# Fitting a nanobody to an Oceanimonas DUF3820 family protein

The site on this DUF3820 family protein from Oceanimonas mixes greasy helical surface, rich in leucine, with polar and charged groups and flexible-looking loops. A binder must cover the hydrocarbon without leaving those polar groups unpartnered. All structures and binding effects described here are computed, not measured.

Target sequence: MAESVLPGLDQAGLLRIIRKPMPYGKYRGQPLLRLPLAYLCWMERKGWPEGALGAELALIYELKHNGLDQALYGWVRPEQQG

Starting nanobody: QVQLQESGGGLVQAGGSLRLSCAASGNILLIIEMGWYRQAPGKERELVASIVLEDNTNYADSVKGRFTISRDNAKNTVYLQMNSLKPEDTAVYYCAAYIVQRTPNNPDHLVVRGYWGQGTQVTVSS

Predicted starting complex, target first:
Amino acid sequence: MAESVLPGLDQAGLLRIIRKPMPYGKYRGQPLLRLPLAYLCWMERKGWPEGALGAELALIYELKHNGLDQALYGWVRPEQQG
Amino acid sequence: QVQLQESGGGLVQAGGSLRLSCAASGNILLIIEMGWYRQAPGKERELVASIVLEDNTNYADSVKGRFTISRDNAKNTVYLQMNSLKPEDTAVYYCAAYIVQRTPNNPDHLVVRGYWGQGTQVTVSS
Repeated sequence: MAESVLPGLDQAGLLRIIRKPMPYGKYRGQPLLRLPLAYLCWMERKGWPEGALGAELALIYELKHNGLDQALYGWVRPEQQG
Repeated sequence: QVQLQESGGGLVQAGGSLRLSCAASGNILLIIEMGWYRQAPGKERELVASIVLEDNTNYADSVKGRFTISRDNAKNTVYLQMNSLKPEDTAVYYCAAYIVQRTPNNPDHLVVRGYWGQGTQVTVSS
């Protein structure tokens, strides 16, 4: 049984999700926020994975669908290297 | 099922100040972004200021240095402090927010929705 997938989402929880590395697939190791929208659309049609990852990916999809990812990229790279 | 309620508008002389407030209520899990837009008669609605989470702010060039956006997450409220007001700032000011919500039928499914307030008039007399 999966733990409560997103029991209470606050800012710290959101930041953890957007930074989480994709555990498999074509974009393995990429922060979830950086997954391409087209890839997420494909996953949505196929069905999200069970458990926490599926709920997290669905949230990323919602953020990108609303165009919010650009405003959040600064949090995915905690330090700018020039 | 989310309401954004603006307040603080009114009539003020040029050079004066106003502080707008926008309180969000309803089915809110997390507010990703809040902002202020304005629309003067005969013009298109334009972004004035926005804030993502607590500290990623963006301002229109025409208001930089004069307006400050801030938010109080405990109250789900965003503020716009408007200083050194000019007649050109006259407009209806709208609050907007992107909000994470739980779906009614599946609480493990979250959605992100955009909402607008009804607007508050700001009039700056010369």

Numbering is sequential along each chain rather than by an antibody scheme. Every swap is in the binder, and the residues it contacts are the target's. Each step is compared with the reference, the best design so far, beginning with the starting nanobody.

## p.Leu30Ile, p.Asp55Ser and p.Tyr98Leu

Binder Leu30 in CDR1 rests on target Leu9, Asp10 and Leu14. Asp55 in CDR2 grazes Trp75, and Tyr98 in CDR3 lies against Asn66 and Leu68. Together, the swaps are predicted to weaken binding greatly. No reliable pose emerges, so contacts cannot identify the cause.

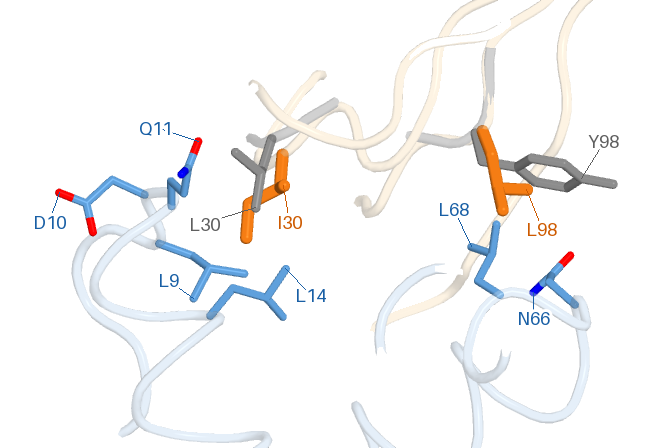
p.Leu30Ile and p.Tyr98Leu are overlaid on the reference pose near target Leu14 and Leu68, with old side chains gray, new ones orange and target residues blue. Dashes in these pictures mark polar contacts in a single prediction; the text goes by what most predictions agree on, which may be fewer bonds.

## p.Leu29Phe, p.Leu53Ile and p.Leu110Gly

Binder Leu29 contacts target Leu9, Leu110 contacts Leu6, and Leu53 nestles among Gln11, Leu14, Leu72 and Trp75. Predicted binding falls steeply, and the placement is uncertain. Altered branching at 53 or the missing side chain at 110 may spoil hydrophobic packing.

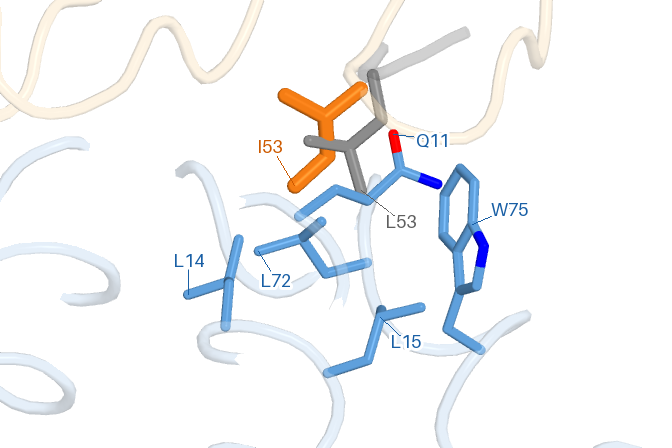
p.Leu53Ile is overlaid on the reference pose near target Leu14, Leu72 and Trp75.

## p.Glu33Trp, p.Asn56Phe and p.Val112His

Binder Glu33 brushes target Leu68. Asn56 hydrogen-bonds to the Ala71 backbone and leans on Trp75, while Val112 meets Glu62 and Asn66 through packing and its own backbone hydrogen bonds. This set is predicted to weaken binding sharply, leaving no dependable pose. Three bulky rings may crowd the interface, and phenylalanine cannot reproduce asparagine's hydrogen bond.

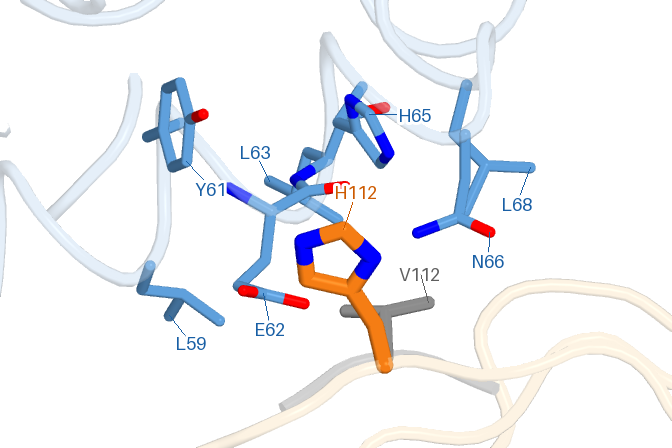
p.Val112His is overlaid on the reference pose beside target Glu62 and Asn66.

## p.Leu30Thr, p.Tyr98Arg and p.Val112Leu

Binder Leu30 covers target Leu9, Asp10 and Leu14, while Tyr98 and Val112 share Asn66 and touch Leu68 and Glu62, respectively. The swaps are predicted to weaken binding. Without a trustworthy pose, reduced hydrophobic cover at 30 is only one possible explanation.

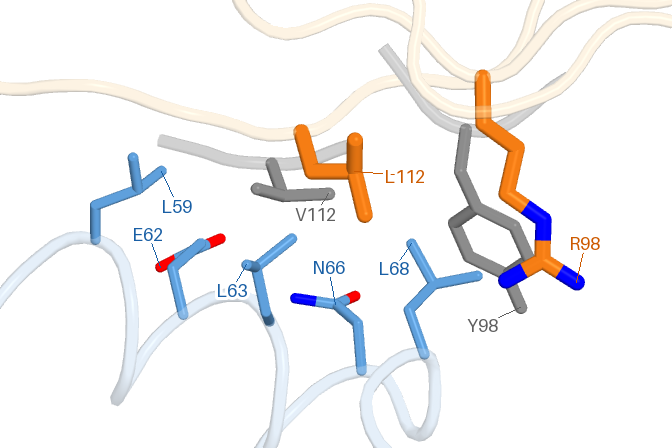
p.Val112Leu and p.Tyr98Arg appear near target Glu62, Asn66 and Leu68.

## p.Glu54Val, p.Tyr98His and p.Thr103Arg

Binder Glu54 skims target Gln11, Tyr98 contacts Asn66 and Leu68, and Thr103 has no stable partner. The combination is predicted to strengthen binding greatly and becomes the reference. Arg103 forms a salt bridge with target Glu62, His98 and Val54 keep their predecessors' contacts, and binder Glu33 settles onto Leu68. The new charge pair is a plausible contributor, though its effect is not isolated.

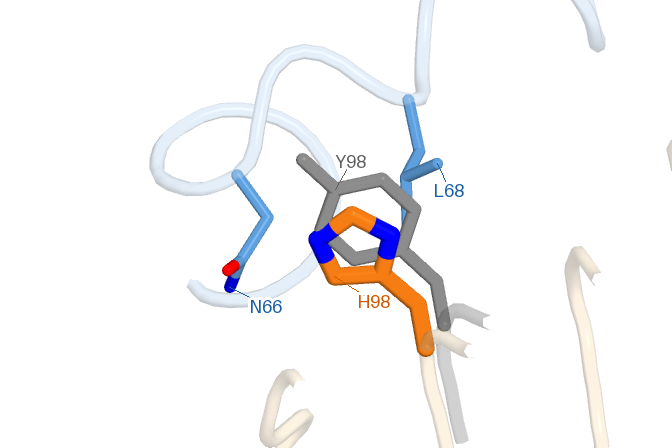
p.Tyr98His is shown against target Asn66 and Leu68.

## p.Glu33Asn, p.Asp108Asn and p.Leu110Pro

Binder Glu33 rests on target Leu68, Asp108 grazes Ala2, Ser4, Val5 and Ala55, and Leu110 contacts Leu6 and Leu59. Predicted binding is essentially unchanged, so the reference stays. Asn108 hydrogen-bonds to Ser4 and the Val5 backbone, Pro110 keeps both leucines, and binder Val100 gains Leu59. Asn33 loosens from Leu68, perhaps offsetting those gains.

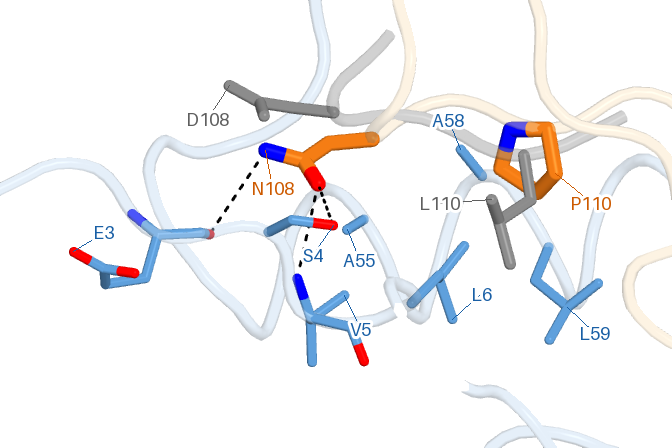
p.Asp108Asn and p.Leu110Pro appear near target Ser4, Val5, Leu6 and Leu59.

## p.Leu53Val

Binder Leu53 sits against target Gln11, Leu72 and Trp75. Shortening it to valine is predicted to weaken binding severely. The nanobody adopts a different pose, with Val53 against Leu59 and Glu62. Leucine's reach and shape appear to anchor CDR2.

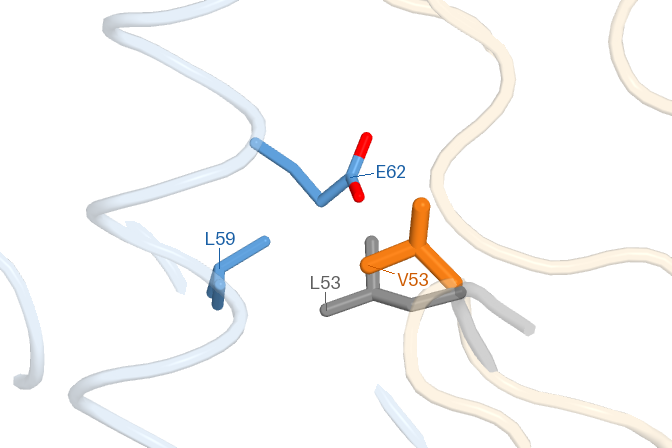
p.Leu53Val appears near target Leu59 and Glu62, with the old binder overlaid on the new pose.

## p.Leu29Val, p.Asp55Leu and p.Val111Arg

Binder Leu29 and Asp55 lightly touch target Leu9 and Trp75, respectively, and Val111 rests on Glu62. A large loss of binding is predicted. Val29 and Leu55 contact their partners more closely, but Arg111 only grazes Glu62 and forms no salt bridge. Leu9 also trades binder Val100 for Leu110. These changes do not clearly explain so large a loss.

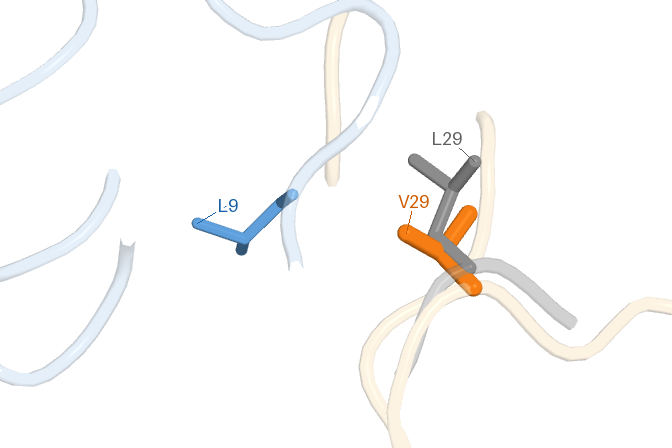
p.Leu29Val is shown beside target Leu9.

## p.Ile99Val, p.Asp108Asn and p.His109Leu

Binder Ile99 has no lasting contact, Asp108 brushes the target's N-terminus and Ala55, and His109 lies on Trp48. These swaps are predicted to strengthen binding, and all enter the reference. Val99 still lacks a partner, Asn108 skims Ala55, and Leu109 grazes Trp48, Ala55 and Ala58. Such light contacts leave the gain unexplained, although less polar residues may suit this patch.

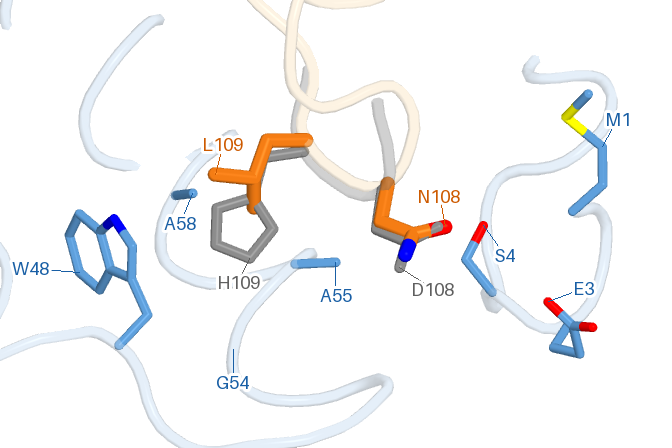
p.Asp108Asn and p.His109Leu appear near target Trp48, Ala55 and Ala58.

## p.Leu110Pro

Binder Leu110 contacts target Leu6 and Leu59. Proline here is predicted to strengthen binding and is carried forward. It keeps both partners and adds Ala58, while binder Ile32 and Leu53 gain Leu14 and Val100 gains Leu59. The ring may stiffen CDR3 in a shape that fits. Its earlier appearance in a neutral set suggests that accompanying residues can mask the benefit.

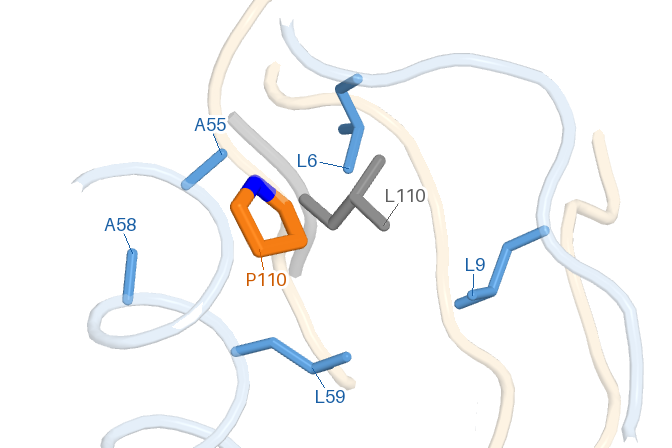
p.Leu110Pro is shown against target Leu6, Ala58 and Leu59.

## p.Val54Glu, p.Pro110Ser and p.Val111Thr

Binder Val54 skims target Gln11, Pro110 covers Leu6, Ala58 and Leu59, and Val111 meets Glu62. The variant is predicted to bind more weakly. Glu54 moves onto Gln11 and Thr111 hydrogen-bonds to Glu62, but Ser110 only brushes Leu6, Leu59 and Glu62. Lost hydrophobic packing may outweigh the polar gains.

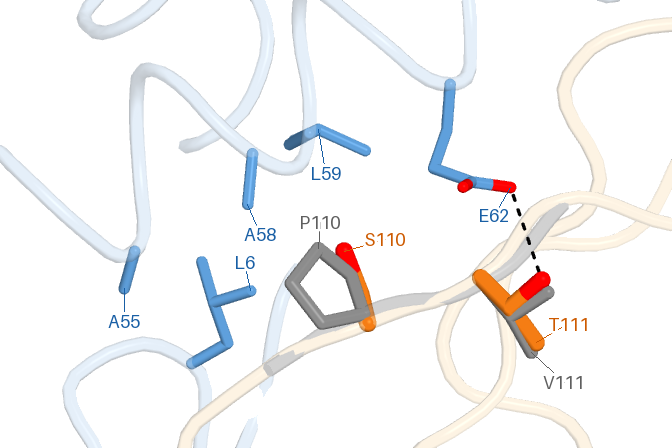
p.Pro110Ser and p.Val111Thr appear near target Leu6, Leu59 and Glu62.

## p.Arg102Lys

Binder Arg102 lies against target Leu6. Lysine keeps the charge but is predicted to weaken binding greatly. The pose changes, and Lys102 finds no stable partner. Arginine's flat guanidinium group, which hydrogen-bonds to the Leu6 and Pro7 backbone in the starting design, may offer a fit that charge alone cannot.

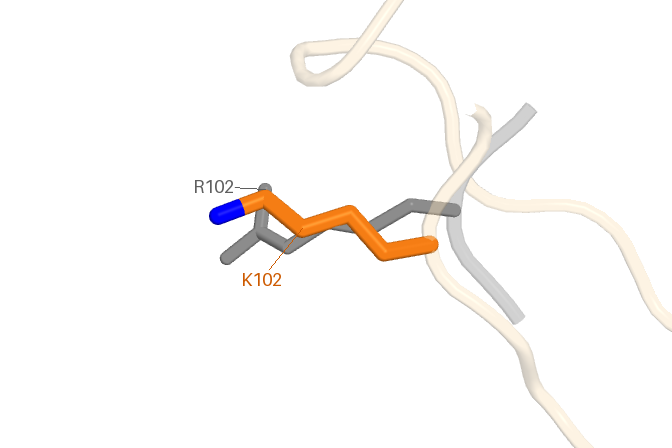
p.Arg102Lys is shown with the old binder overlaid on the new pose and no target residue close enough to draw.

## p.Ile32Tyr, p.Leu53Met and p.Arg103Tyr

Binder Ile32 contacts target Leu14, Leu63 and Leu68, Leu53 contacts Gln11, Leu14, Leu72 and Trp75, and Arg103 pairs with Glu62. Predicted binding drops sharply. In a different pose, Tyr32 meets Leu9 and Leu59, Met53 meets Ala55, Ala58 and Leu59, and Tyr103 has no steady partner. Disturbing two hydrophobic anchors and a salt bridge together probably undoes the original fit.

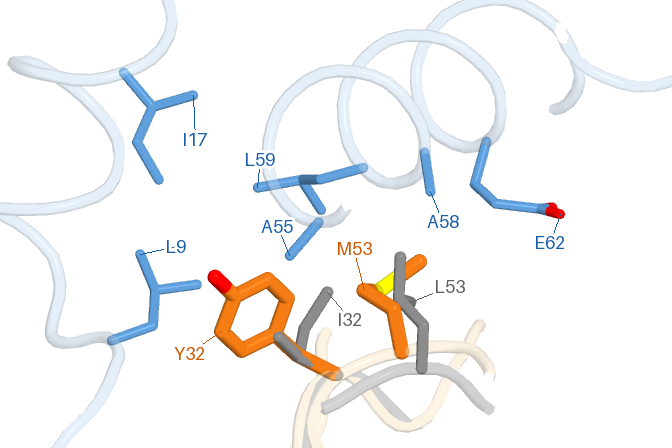
p.Leu53Met and p.Ile32Tyr appear near target Leu9, Ala58 and Leu59, with the old binder overlaid on the new pose.

## p.Leu30Asn, p.Leu53Val and p.Asn56Asp

Binder Leu30 and Leu53 cover the target surface from Leu9 through Leu14 to Trp75, and Asn56 bonds to the Ala71 backbone. The set is predicted to weaken binding substantially. The pose shifts, leaving Asn30 grazing Leu68 and Val53 grazing Leu59. Binder Val100 loses Leu59, and Val112 its bond to Asn66. A new salt bridge from Asp56 to target Arg16 apparently cannot compensate.

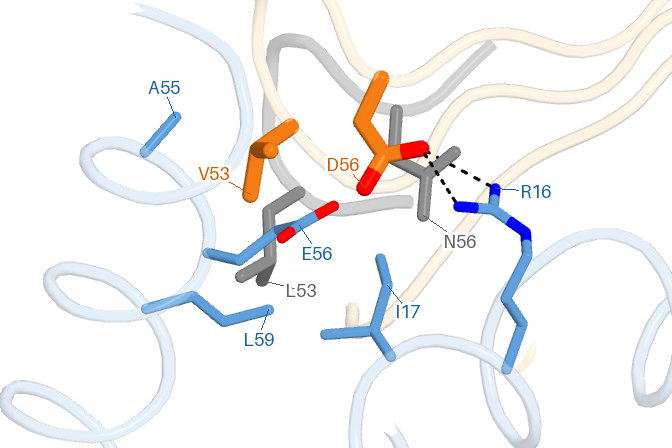
p.Leu53Val and p.Asn56Asp appear near target Arg16 and Leu59, with the old binder overlaid on the new pose.

## p.Leu29Arg

Binder Leu29 only brushes target Leu6 and Leu9. Arginine is predicted to weaken binding greatly, and no reliable pose remains. The light contacts do not explain this, but a long charged chain may be unwelcome beside these leucines or may distort CDR1.

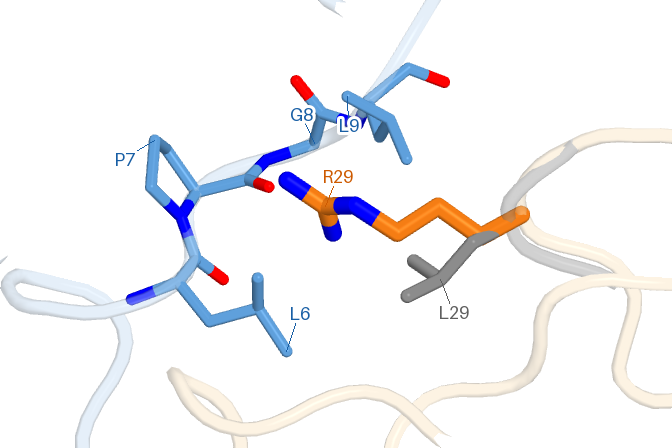
p.Leu29Arg is overlaid on the reference pose near target Leu6 and Leu9.

## p.Ile32Ser, p.Arg102Asn and p.Val112Asn

Binder Ile32 contacts target Leu14, Leu63 and Leu68, Arg102 contacts Leu6, and Val112 holds Glu62 and Asn66. Much weaker binding is predicted. In a shifted pose, Ser32 keeps only Leu68 and Asn102 lacks a partner, while Asn112 still bonds to both of its neighbours. Binder Leu29 and Val54 gain contacts, but Leu30, Glu33 and Val52 each lose one. The smaller, polar residues at 32 and 102 probably leave target leucines uncovered.

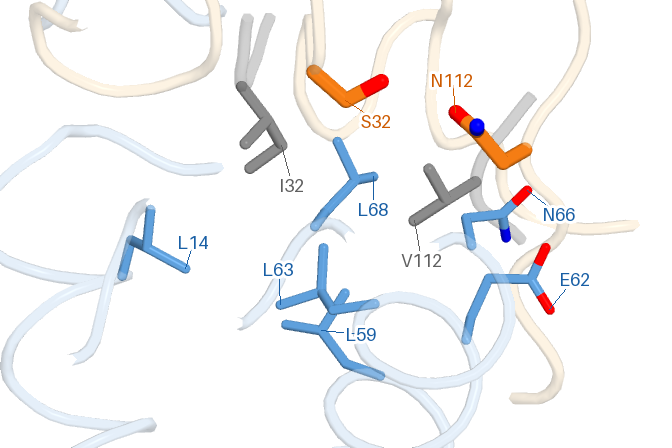
p.Val112Asn and p.Ile32Ser appear near target Glu62, Leu63, Asn66 and Leu68.

## The resulting design and what the predictions favor

The best design carries p.Glu54Val, p.Tyr98His, p.Ile99Val, p.Thr103Arg, p.Asp108Asn, p.His109Leu and p.Leu110Pro. It is predicted to bind far more strongly than the starting nanobody, with a confidently modelled interface.

Final nanobody: QVQLQESGGGLVQAGGSLRLSCAASGNILLIIEMGWYRQAPGKERELVASIVLVDNTNYADSVKGRFTISRDNAKNTVYLQMNSLKPEDTAVYYCAAHVVQRRPNNPNLPVVRGYWGQGTQVTVSS

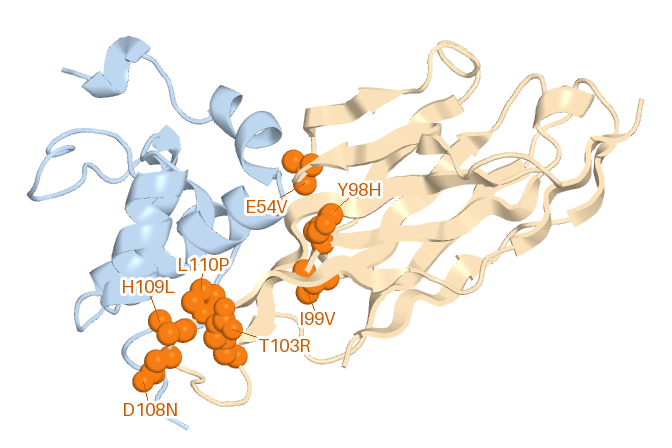
The final complex shows the target in pale blue, the binder in pale orange and side chains that differ from the start as orange spheres.

The predictions favor well-fitted aliphatic side chains over the target's leucines. Binder Leu53 reaches Leu14, Leu72 and Trp75, Leu30 and Ile32 cover the neighbouring surface, and Pro110 fits against Leu6, Ala58 and Leu59. Single swaps support Leu53, Pro110, Leu29 and Arg102 most directly.

The favored polar contacts, supported only by combined swaps, are binder Arg103 with target Glu62, His98 beside Asn66, Asn56 with the Ala71 backbone, and the Val112 backbone with Glu62 and Asn66.

The predictions argue against shortening Leu53, placing arginine at 29, substituting lysine for Arg102, or trading hydrophobic packing for new hydrogen bonds and salt bridges.